Side-chain requirements for a minibinder against a strand edge of Hfq

An exposed β-strand edge poses two chemical problems at once. Its backbone amides and carbonyls need partners in precise register, while the surrounding side chains present a mixture of nonpolar and charged surfaces. The site considered here, on the bacterial RNA chaperone Hfq, is of this kind: leucine, valine and phenylalanine lie beside acidic residues, and a methionine and a histidine sit near one end of the strand.

The target sequence is: MSTPADRQSASNLQDVFLNGARRERLRVTVRLMDGTEVCGRIKSFDRYALLVEHDESDVLLFKHAVATIRPRASAGPDPAAGG

The starting minibinder, 94 residues long, is: SMFFRKVEGVLKEPLRRRPRASLRVMREGGVKYVKAKTMPGPEAVQVNIVIKKSGEVEVEIRPLKGKAVSEAERRRMVRYIREHMQEVVDEMRQ

Predicted starting complex, target first:
């Protein structure tokens, strides 16, 4: 029987990050392996994919296609992400 | 959501050799637009699906690299996706 602390220290750092972002309702920027970016809130995720909600669209992103995920900076918009 | 799952299911066979990267659904004016991209690479393609207000399904497959897919394979994939997506749409409208 594992405890929450043991689970947090395991090799699933990705899930810990995603749960935190979803729970805090953070806006994130997801950079894909093809260089494009998707911005929005993480609505849900599972072992293979995450669902990112944007105003007029929902995007299912397969985890193997994700290069990075970063919190959206609220104080300083990224000119490249804004363009 | 059930729609994403159904679309993912339709795309599984025609894209089985091309890992998927993303699946976007957008709705505008009663029309649904679906854009599926594969992982980057020499065989990368984008699948565009339009579901009109009438329920008619249109499918386009765009190579993301020059010769990512042969014309014959592209036509076969379009036919498969269109037919199976039409079944999904028809079932959902009942």
């Amino acid at each position: 029987m594992s405890t929450p602390a043991d689970r947090q220290s395991a090799s699933n750092l990705q899930d810990v990050f995603l749960n935190g972002a979803r729970r805090e309702r953070l806006r994130v920027t997801v950079r894909l392996m093809d260089g494009t970016e998707v911005c929005g809130r993480i609505k849900s995720f599972d072992r293979y994919a995450l669902l990112v909600e944007h105003d007029e669209s929902d995007v299912l992103l397969f985890k193997h296609a994700v290069a990075t995920i970063r919190p959206r900076a609220s104080a300083g918009p990224d000119p490249a992400a804004g363009g | 959501s059930m729609f994403f799952r159904k679309v993912e299911g339709v795309l599984k066979e025609p894209l089985r050799r091309r890992p998927r990267a993303s699946l976007r659904v957008m709705r505008e004016g009663g029309v649904k637009y679906v854009k599926a991209k594969t992982m980057p690479g020499p065989e990368a393609v984008q699948v565009n699906i339009v579901i009109k207000k009438s329920g008619e399904v249109e499918v386009e497959i765009r190579p993301l690299k020059g010769k990512a897919v042969s014309e014959a394979e592209r036509r076969r994939m379009v036919r498969y996706i269109r037919e199976h997506m039409q079944e999904v749409v028809d079932e959902m409208r009942q």

All structures and binding outcomes described here are computed predictions, unsupported by any experimental measurement of affinity.

In the starting model, the binder's first strand pairs with the target, its Ala21, Leu23 and Val25 forming backbone hydrogen bonds with Hfq Phe62, Leu60 and Asp58, respectively. The binder's first helix lays Phe4 and Glu8 against the target's sheet, and a loop carrying Met39 and Pro40 reaches Hfq Met33 and its surroundings. Each round modifies the template, meaning the best design so far, and is judged against it.

Round 1. The variant P19A/A21V/L23H/M39N comes out far behind in the prediction. In the template, Ala21 and Leu23 pair with the target strand, while loop residue Met39 rests against Hfq Met33, His64 and Ala65. The variant cannot be placed reliably on the target. Introducing polar side chains at binder positions 23 and 39 may be costly near these largely nonpolar surfaces, but the four substitutions cannot be separated.

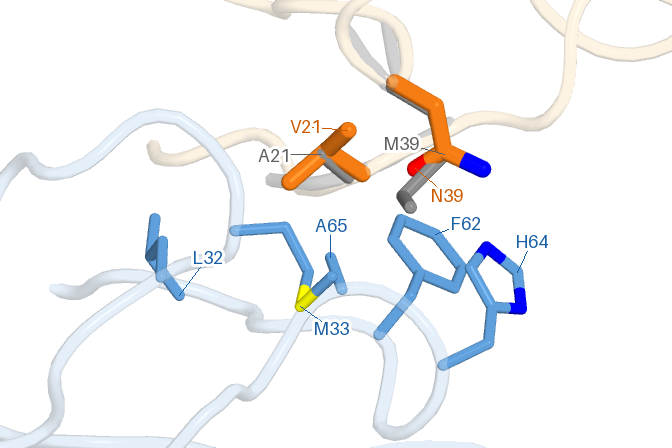
M39N and A21V are laid onto the template's pose near Hfq Met33, Phe62, His64 and Ala65, with old side chains in gray, new ones in orange and target residues in blue. Here and below, any dashes link polar atoms that lie close in one sampled model; the text goes by what most predictions agree on, which may be fewer bonds.

Round 2. P19A/M26F/K37L/M39Q is predicted to diminish binding severely. Leucine cannot make the salt bridge that Lys37, on the binder's second strand, forms with Hfq Asp34. Glutamine makes position 39 more polar, and phenylalanine adds bulk where Met26 meets Hfq Ser57. Any of these could contribute, and no dependable complex emerges to distinguish them.

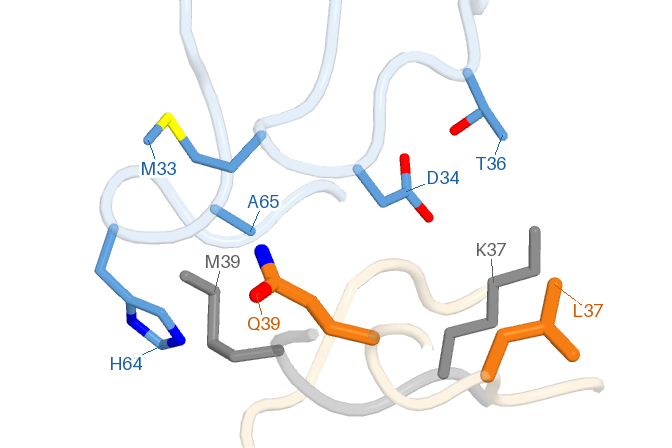
M39Q and K37L are shown with Hfq Met33, Asp34, His64 and Ala65.

Round 3. The single substitution R18Y is expected to hurt greatly. Arg18 lies in a binder loop and makes no persistent contact with Hfq, yet the tyrosine variant has no well-defined binding mode. The contacts do not explain this result.

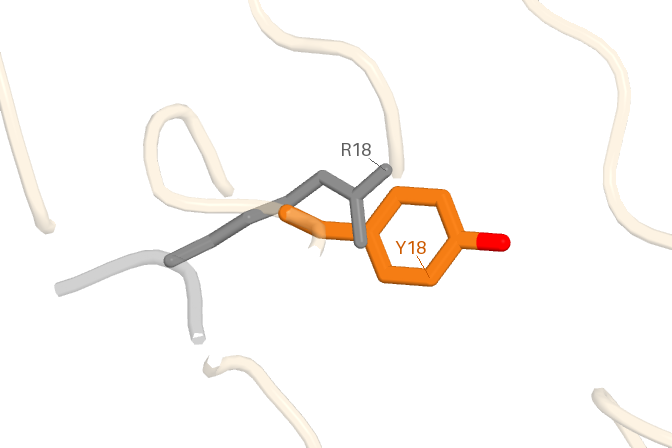
R18Y is shown with no target residue near enough to be drawn.

Round 4. F4L comes out ahead in the prediction and becomes the template. Phe4, in the binder's first helix, lies against Hfq Leu51, Asp58 and Leu60, whereas Leu4 only grazes the two leucines. Since direct contact decreases, the gain may reflect an easier fit of the helix over the sheet with a smaller, still nonpolar side chain.

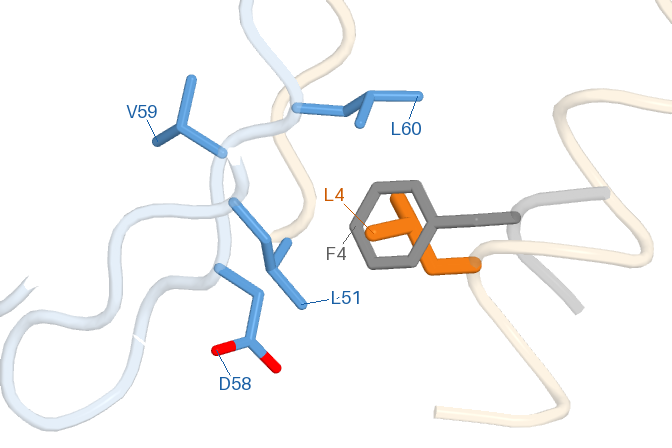
F4L is shown beside Hfq Leu51, Asp58, Val59 and Leu60.

Round 5. M39Y is computed to be strongly unfavorable. The template's Met39 nestles against His64 and Ala65 in a helical segment of Hfq, and with tyrosine the position of the binder becomes uncertain. A plausible inference is that this spot accepts a flexible aliphatic chain more readily than a large, rigid ring bearing a hydroxyl.

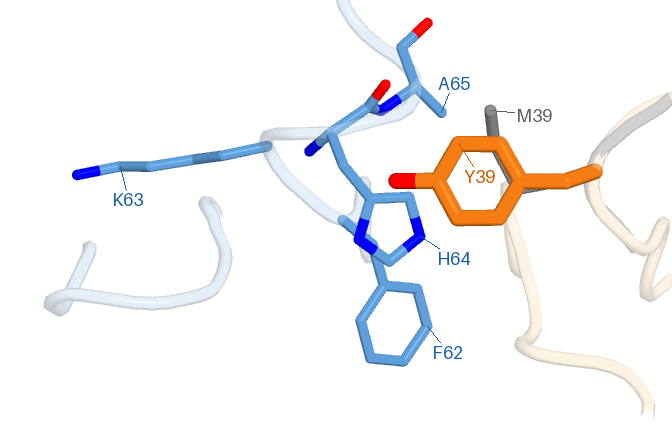
M39Y is laid onto the template's pose beside Hfq Phe62, Lys63, His64 and Ala65.

Round 6. P19S is predicted to boost binding and is carried forward alongside F4L. Pro19, in the loop leading into the binder's first strand, only brushes Hfq His64, whereas Ser19 forms a hydrogen bond with it. The benefit may come from that bond, from releasing the backbone constraint of proline, or from both.

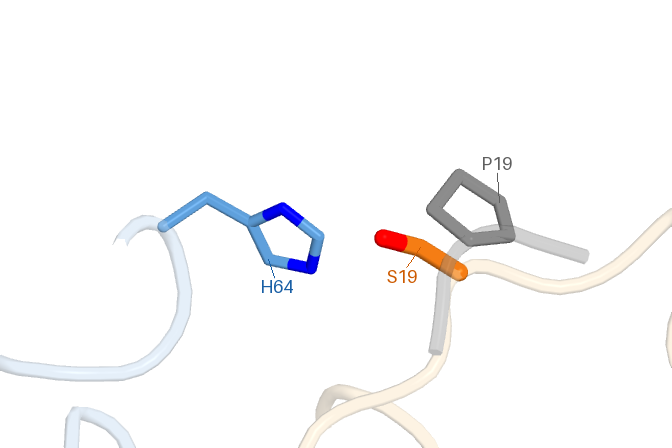
P19S is shown next to Hfq His64.

Round 7. With R20W/L23S/R24W/M26H, the design falls far behind in the prediction. The template's Arg20 lies against Hfq Phe62, Leu23 pairs with Hfq Leu60, and Arg24 and Met26 both contact Hfq Ser57. No trustworthy arrangement is obtained for the variant. Two bulky indoles and the loss of a nonpolar side chain at position 23 may together disturb the paired segment.

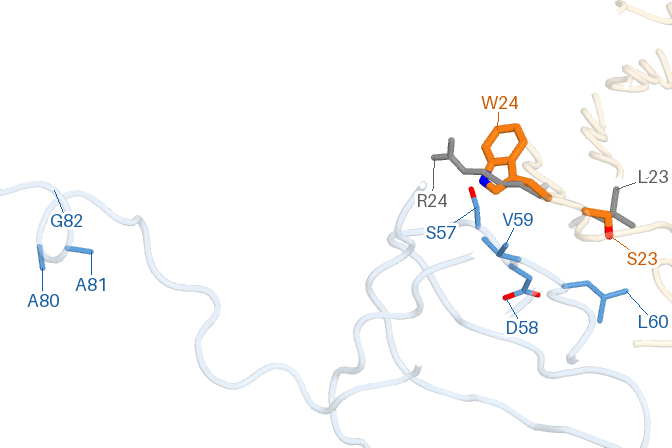
R24W and L23S are shown with Hfq Ser57 to Leu60 and Ala80 to Gly82.

Round 8. L4F/R24L/R27K/K37T is expected to hurt binding badly. It restores the less favored Phe4, replaces Arg24 where it meets Hfq Ser57, Val59 and Ala81, and removes the lysine that pairs with Hfq Asp34. Position 27, backbone-bonded to Hfq Glu56 in the template, keeps its charge. The new complex is too uncertain to interpret, although the loss of Lys37 is a feature shared with round 2.

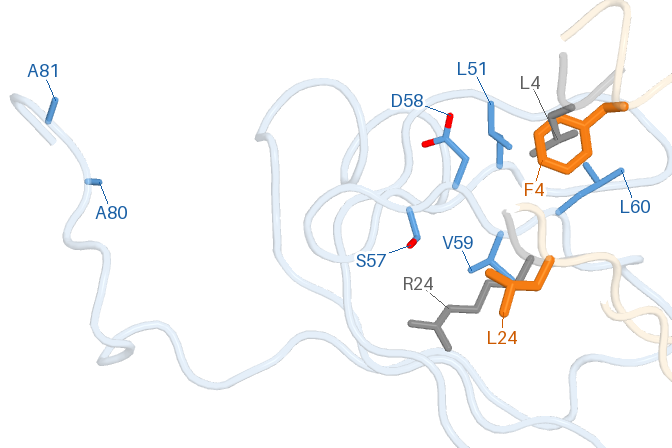
R24L and L4F are shown with Hfq Leu51, Ser57 to Leu60 and Ala81.

Round 9. The combination R20I/A21W/V25W/P40H is computed to be highly unfavorable. In the template, Ala21 and Val25 make backbone bonds with Hfq Phe62 and Asp58, and Pro40 leans on Hfq Asp34. The variant finds no convincing placement. Tryptophans at two pairing positions might hold the strands apart, though the loop substitutions may also contribute.

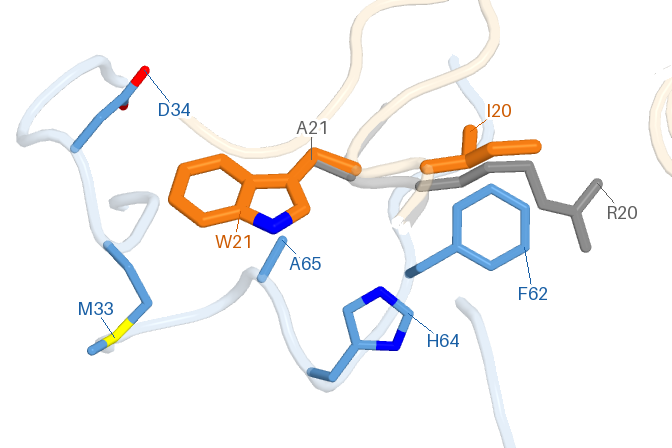
A21W and R20I are shown near Hfq Met33, Asp34, Phe62, His64 and Ala65.

Round 10. L23M leaves predicted binding essentially unchanged, and the template is retained. Met23 keeps the backbone bond to Hfq Leu60 and adds packing against that residue, while the binder's Arg24 gains a hydrogen bond to Hfq Ser57. The position evidently tolerates another nonpolar chain, but the added contacts bring no clear advantage.

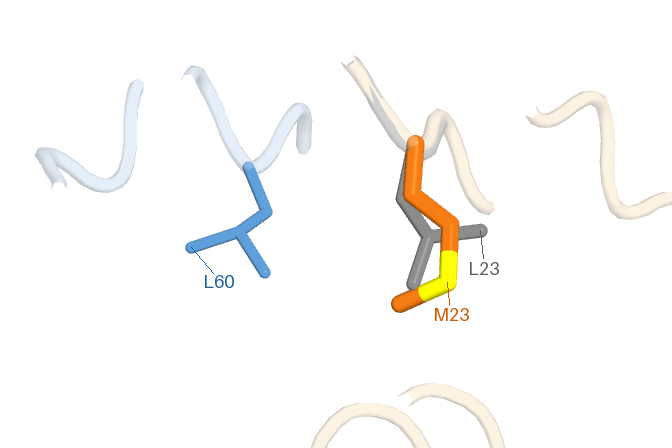
L23M is shown against Hfq Leu60.

Round 11. At the same position, L23G is predicted to diminish binding. Gly23 makes no lasting target contact, so the backbone bond to Hfq Leu60 is gone, and the binder sits differently. Glycine's flexibility and low strand propensity offer a likely explanation, illustrating how a side chain can matter even where the contact runs through the backbone.

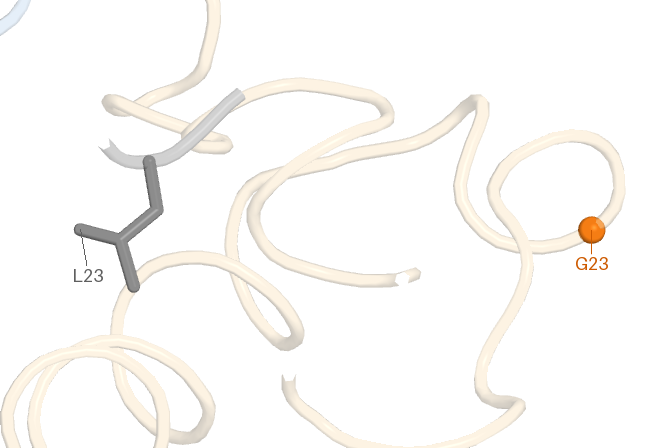
L23G is shown with the old binder laid onto the new pose and no target residue within drawing distance.

Round 12. R27P comes out far behind in the prediction. Arg27, in the binder's first strand, shares a backbone hydrogen bond with Hfq Glu56, which Pro27 scarcely reaches. The binder's Met26 also loses its packing with Hfq Ser57, as does Leu4 with Hfq Asp58 and Leu60. Proline lacks an amide hydrogen and restricts backbone geometry, so it probably distorts this end of the strand and loosens the neighboring interface.

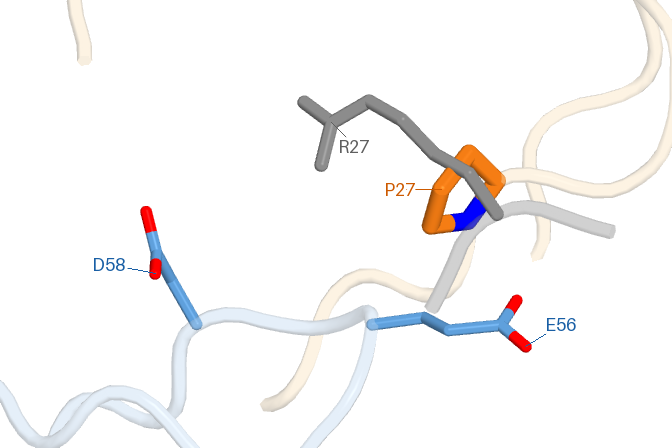
R27P is shown with Hfq Glu56 and Asp58.

Round 13. For E8S/R24M/V25L/R27E, the computed effect is very unfavorable. Serine shortens the helix side chain that reaches Hfq Leu60, and the other substitutions alter the binder strand opposite Hfq Glu56 to Val59. Removing two arginines and placing a glutamate near the target's Glu56 and Asp58 could create repulsion, but without a reliable model of the variant this remains conjecture.

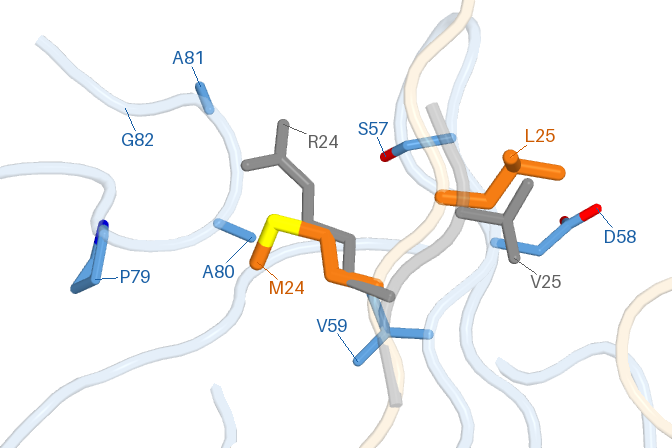
R24M and V25L are laid onto the template's pose near Hfq Ser57 to Val59 and Pro79 to Gly82.

Round 14. R20L/L23I/M26R/K65G is expected to help, and all four substitutions enter the template. Leu20 preserves arginine's contact with Hfq Phe62 and its backbone bond to Hfq His64. Ile23 keeps the strand pairing and adds packing against Hfq Leu60 and Phe62. Arg26 only skims Hfq Glu56 and Ser57, and binder position 65 has no stable target contact before or after. Elsewhere, the binder's Leu4 gains contact with Hfq Val59, its Glu8 with Hfq Phe62, and its Arg5 forms a salt bridge with Hfq Asp46, although Ser19 loses its hydrogen bond. A β-branched, strand-favoring isoleucine plausibly suits this nonpolar patch, but the gain belongs to the set as a whole.

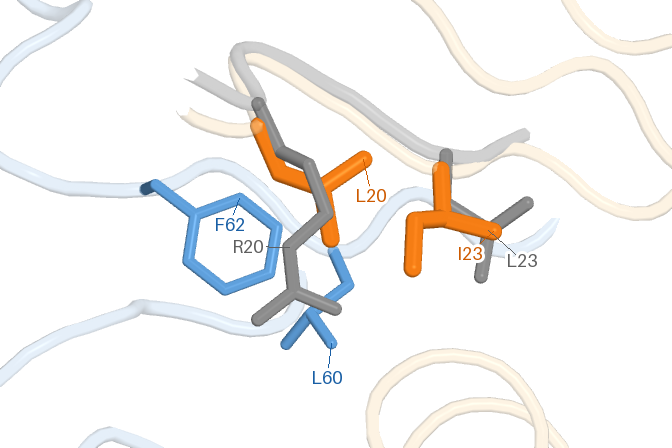
L23I and R20L are shown against Hfq Leu60 and Phe62.

Round 15. E8I/S22D/R26T/P40H is predicted to diminish binding sharply. Ile8 and His40 keep their predecessors' contacts, and Thr26 gains a hydrogen bond to Hfq Ser57. However, Asp22 presses against Hfq Leu61, where serine makes only light contact. The binder's Leu4 also parts from Hfq Asp58 and Val59, and the Arg5 salt bridge disappears. Desolvating a carboxylate beside a leucine is one possible cost, though it is not tested alone.

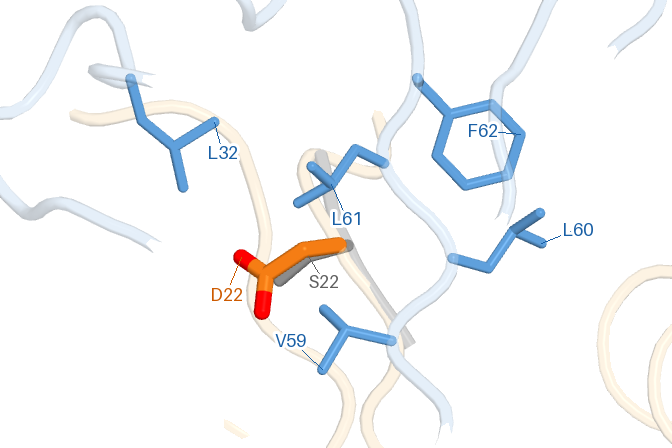
S22D is shown among Hfq Leu32, Val59, Leu60, Leu61 and Phe62.

Round 16. M39L is computed to be roughly neutral, so methionine stays. Leu39 retains contact with Hfq His64 and Ala65 while giving up Hfq Met33. Taken with round 5, this suggests that the loop position suits a medium-sized aliphatic side chain.

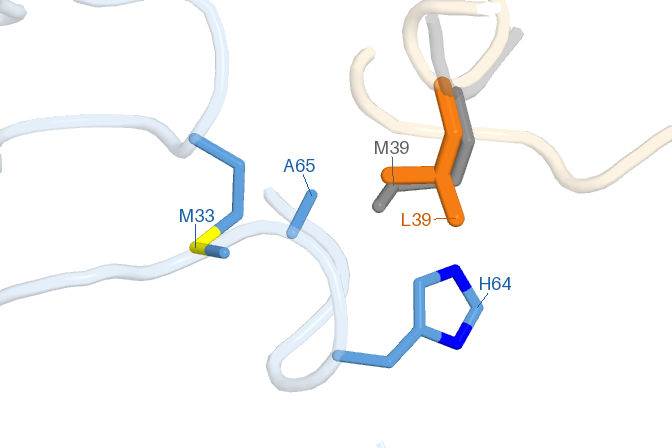
M39L is shown with Hfq Met33, His64 and Ala65.

Round 17. E13Q/R24E/K67E/H84R comes out about level in the prediction and is not adopted. Of these binder positions, only 24 engages the target. Glu24 keeps arginine's contact with Hfq Val59 and adds packing and a hydrogen bond with Hfq Ser57. Meanwhile, the binder's Leu4 loses contact with Hfq Val59 and its Glu8 with Hfq Leu60, so gains and losses may cancel. A positive charge at position 24 appears dispensable in this setting.

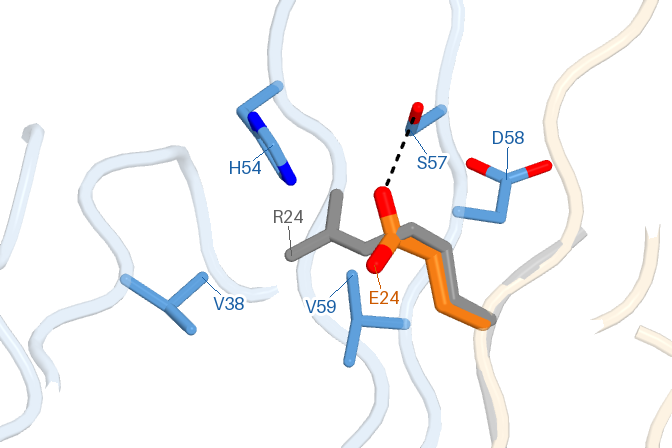
R24E is shown with Hfq Val38, His54, Ser57, Asp58 and Val59.

The best design of the series is the template from round 14. It differs from the starting design by F4L/P19S/R20L/L23I/M26R/K65G and comes out far ahead of it in the prediction, with a confidently modelled interface.

Its sequence is: SMFLRKVEGVLKEPLRRRSLASIRVRREGGVKYVKAKTMPGPEAVQVNIVIKKSGEVEVEIRPLGGKAVSEAERRRMVRYIREHMQEVVDEMRQ

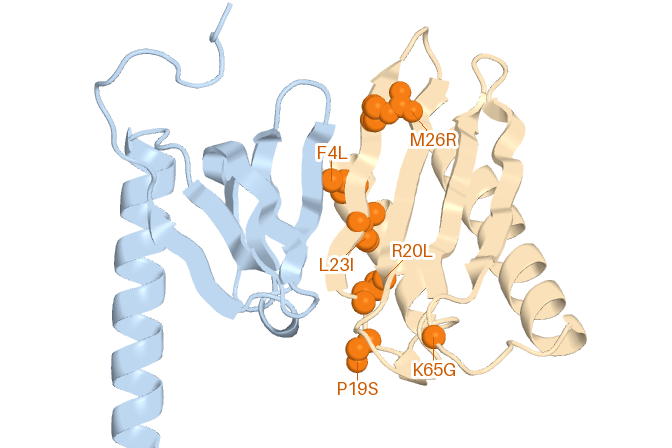
The final complex is shown with Hfq in pale blue, the binder in pale orange and the side chains that differ from the start as orange spheres.

The predictions favor a binder whose strand positions 21, 23 and 25 pair through the backbone with Hfq Phe62, Leu60 and Asp58. The best design has alanine and valine at the outer positions, and position 23 calls for a substantial aliphatic side chain such as isoleucine, leucine or methionine. Around this strand, moderate nonpolar bulk is preferred: leucine over phenylalanine at binder position 4, and methionine or leucine at 39 against Hfq His64 and Ala65. Leucine at 20 fits against Hfq Phe62, and serine is favored over proline at 19. At the margins, the binder's Arg5 and Arg27 form modelled salt bridges with Hfq Asp46 and Asp58, although neither bridge is tested in isolation.

The predictions weigh most clearly against glycine at binder position 23, proline at 27, tyrosine at 39 and, for reasons the contacts do not reveal, tyrosine at 18. More tentatively, because the evidence comes from combined substitutions, they also disfavor tryptophans along the pairing strand, polar residues at 23 or 39, acidic residues at 22 or 27, and the removal of Lys37.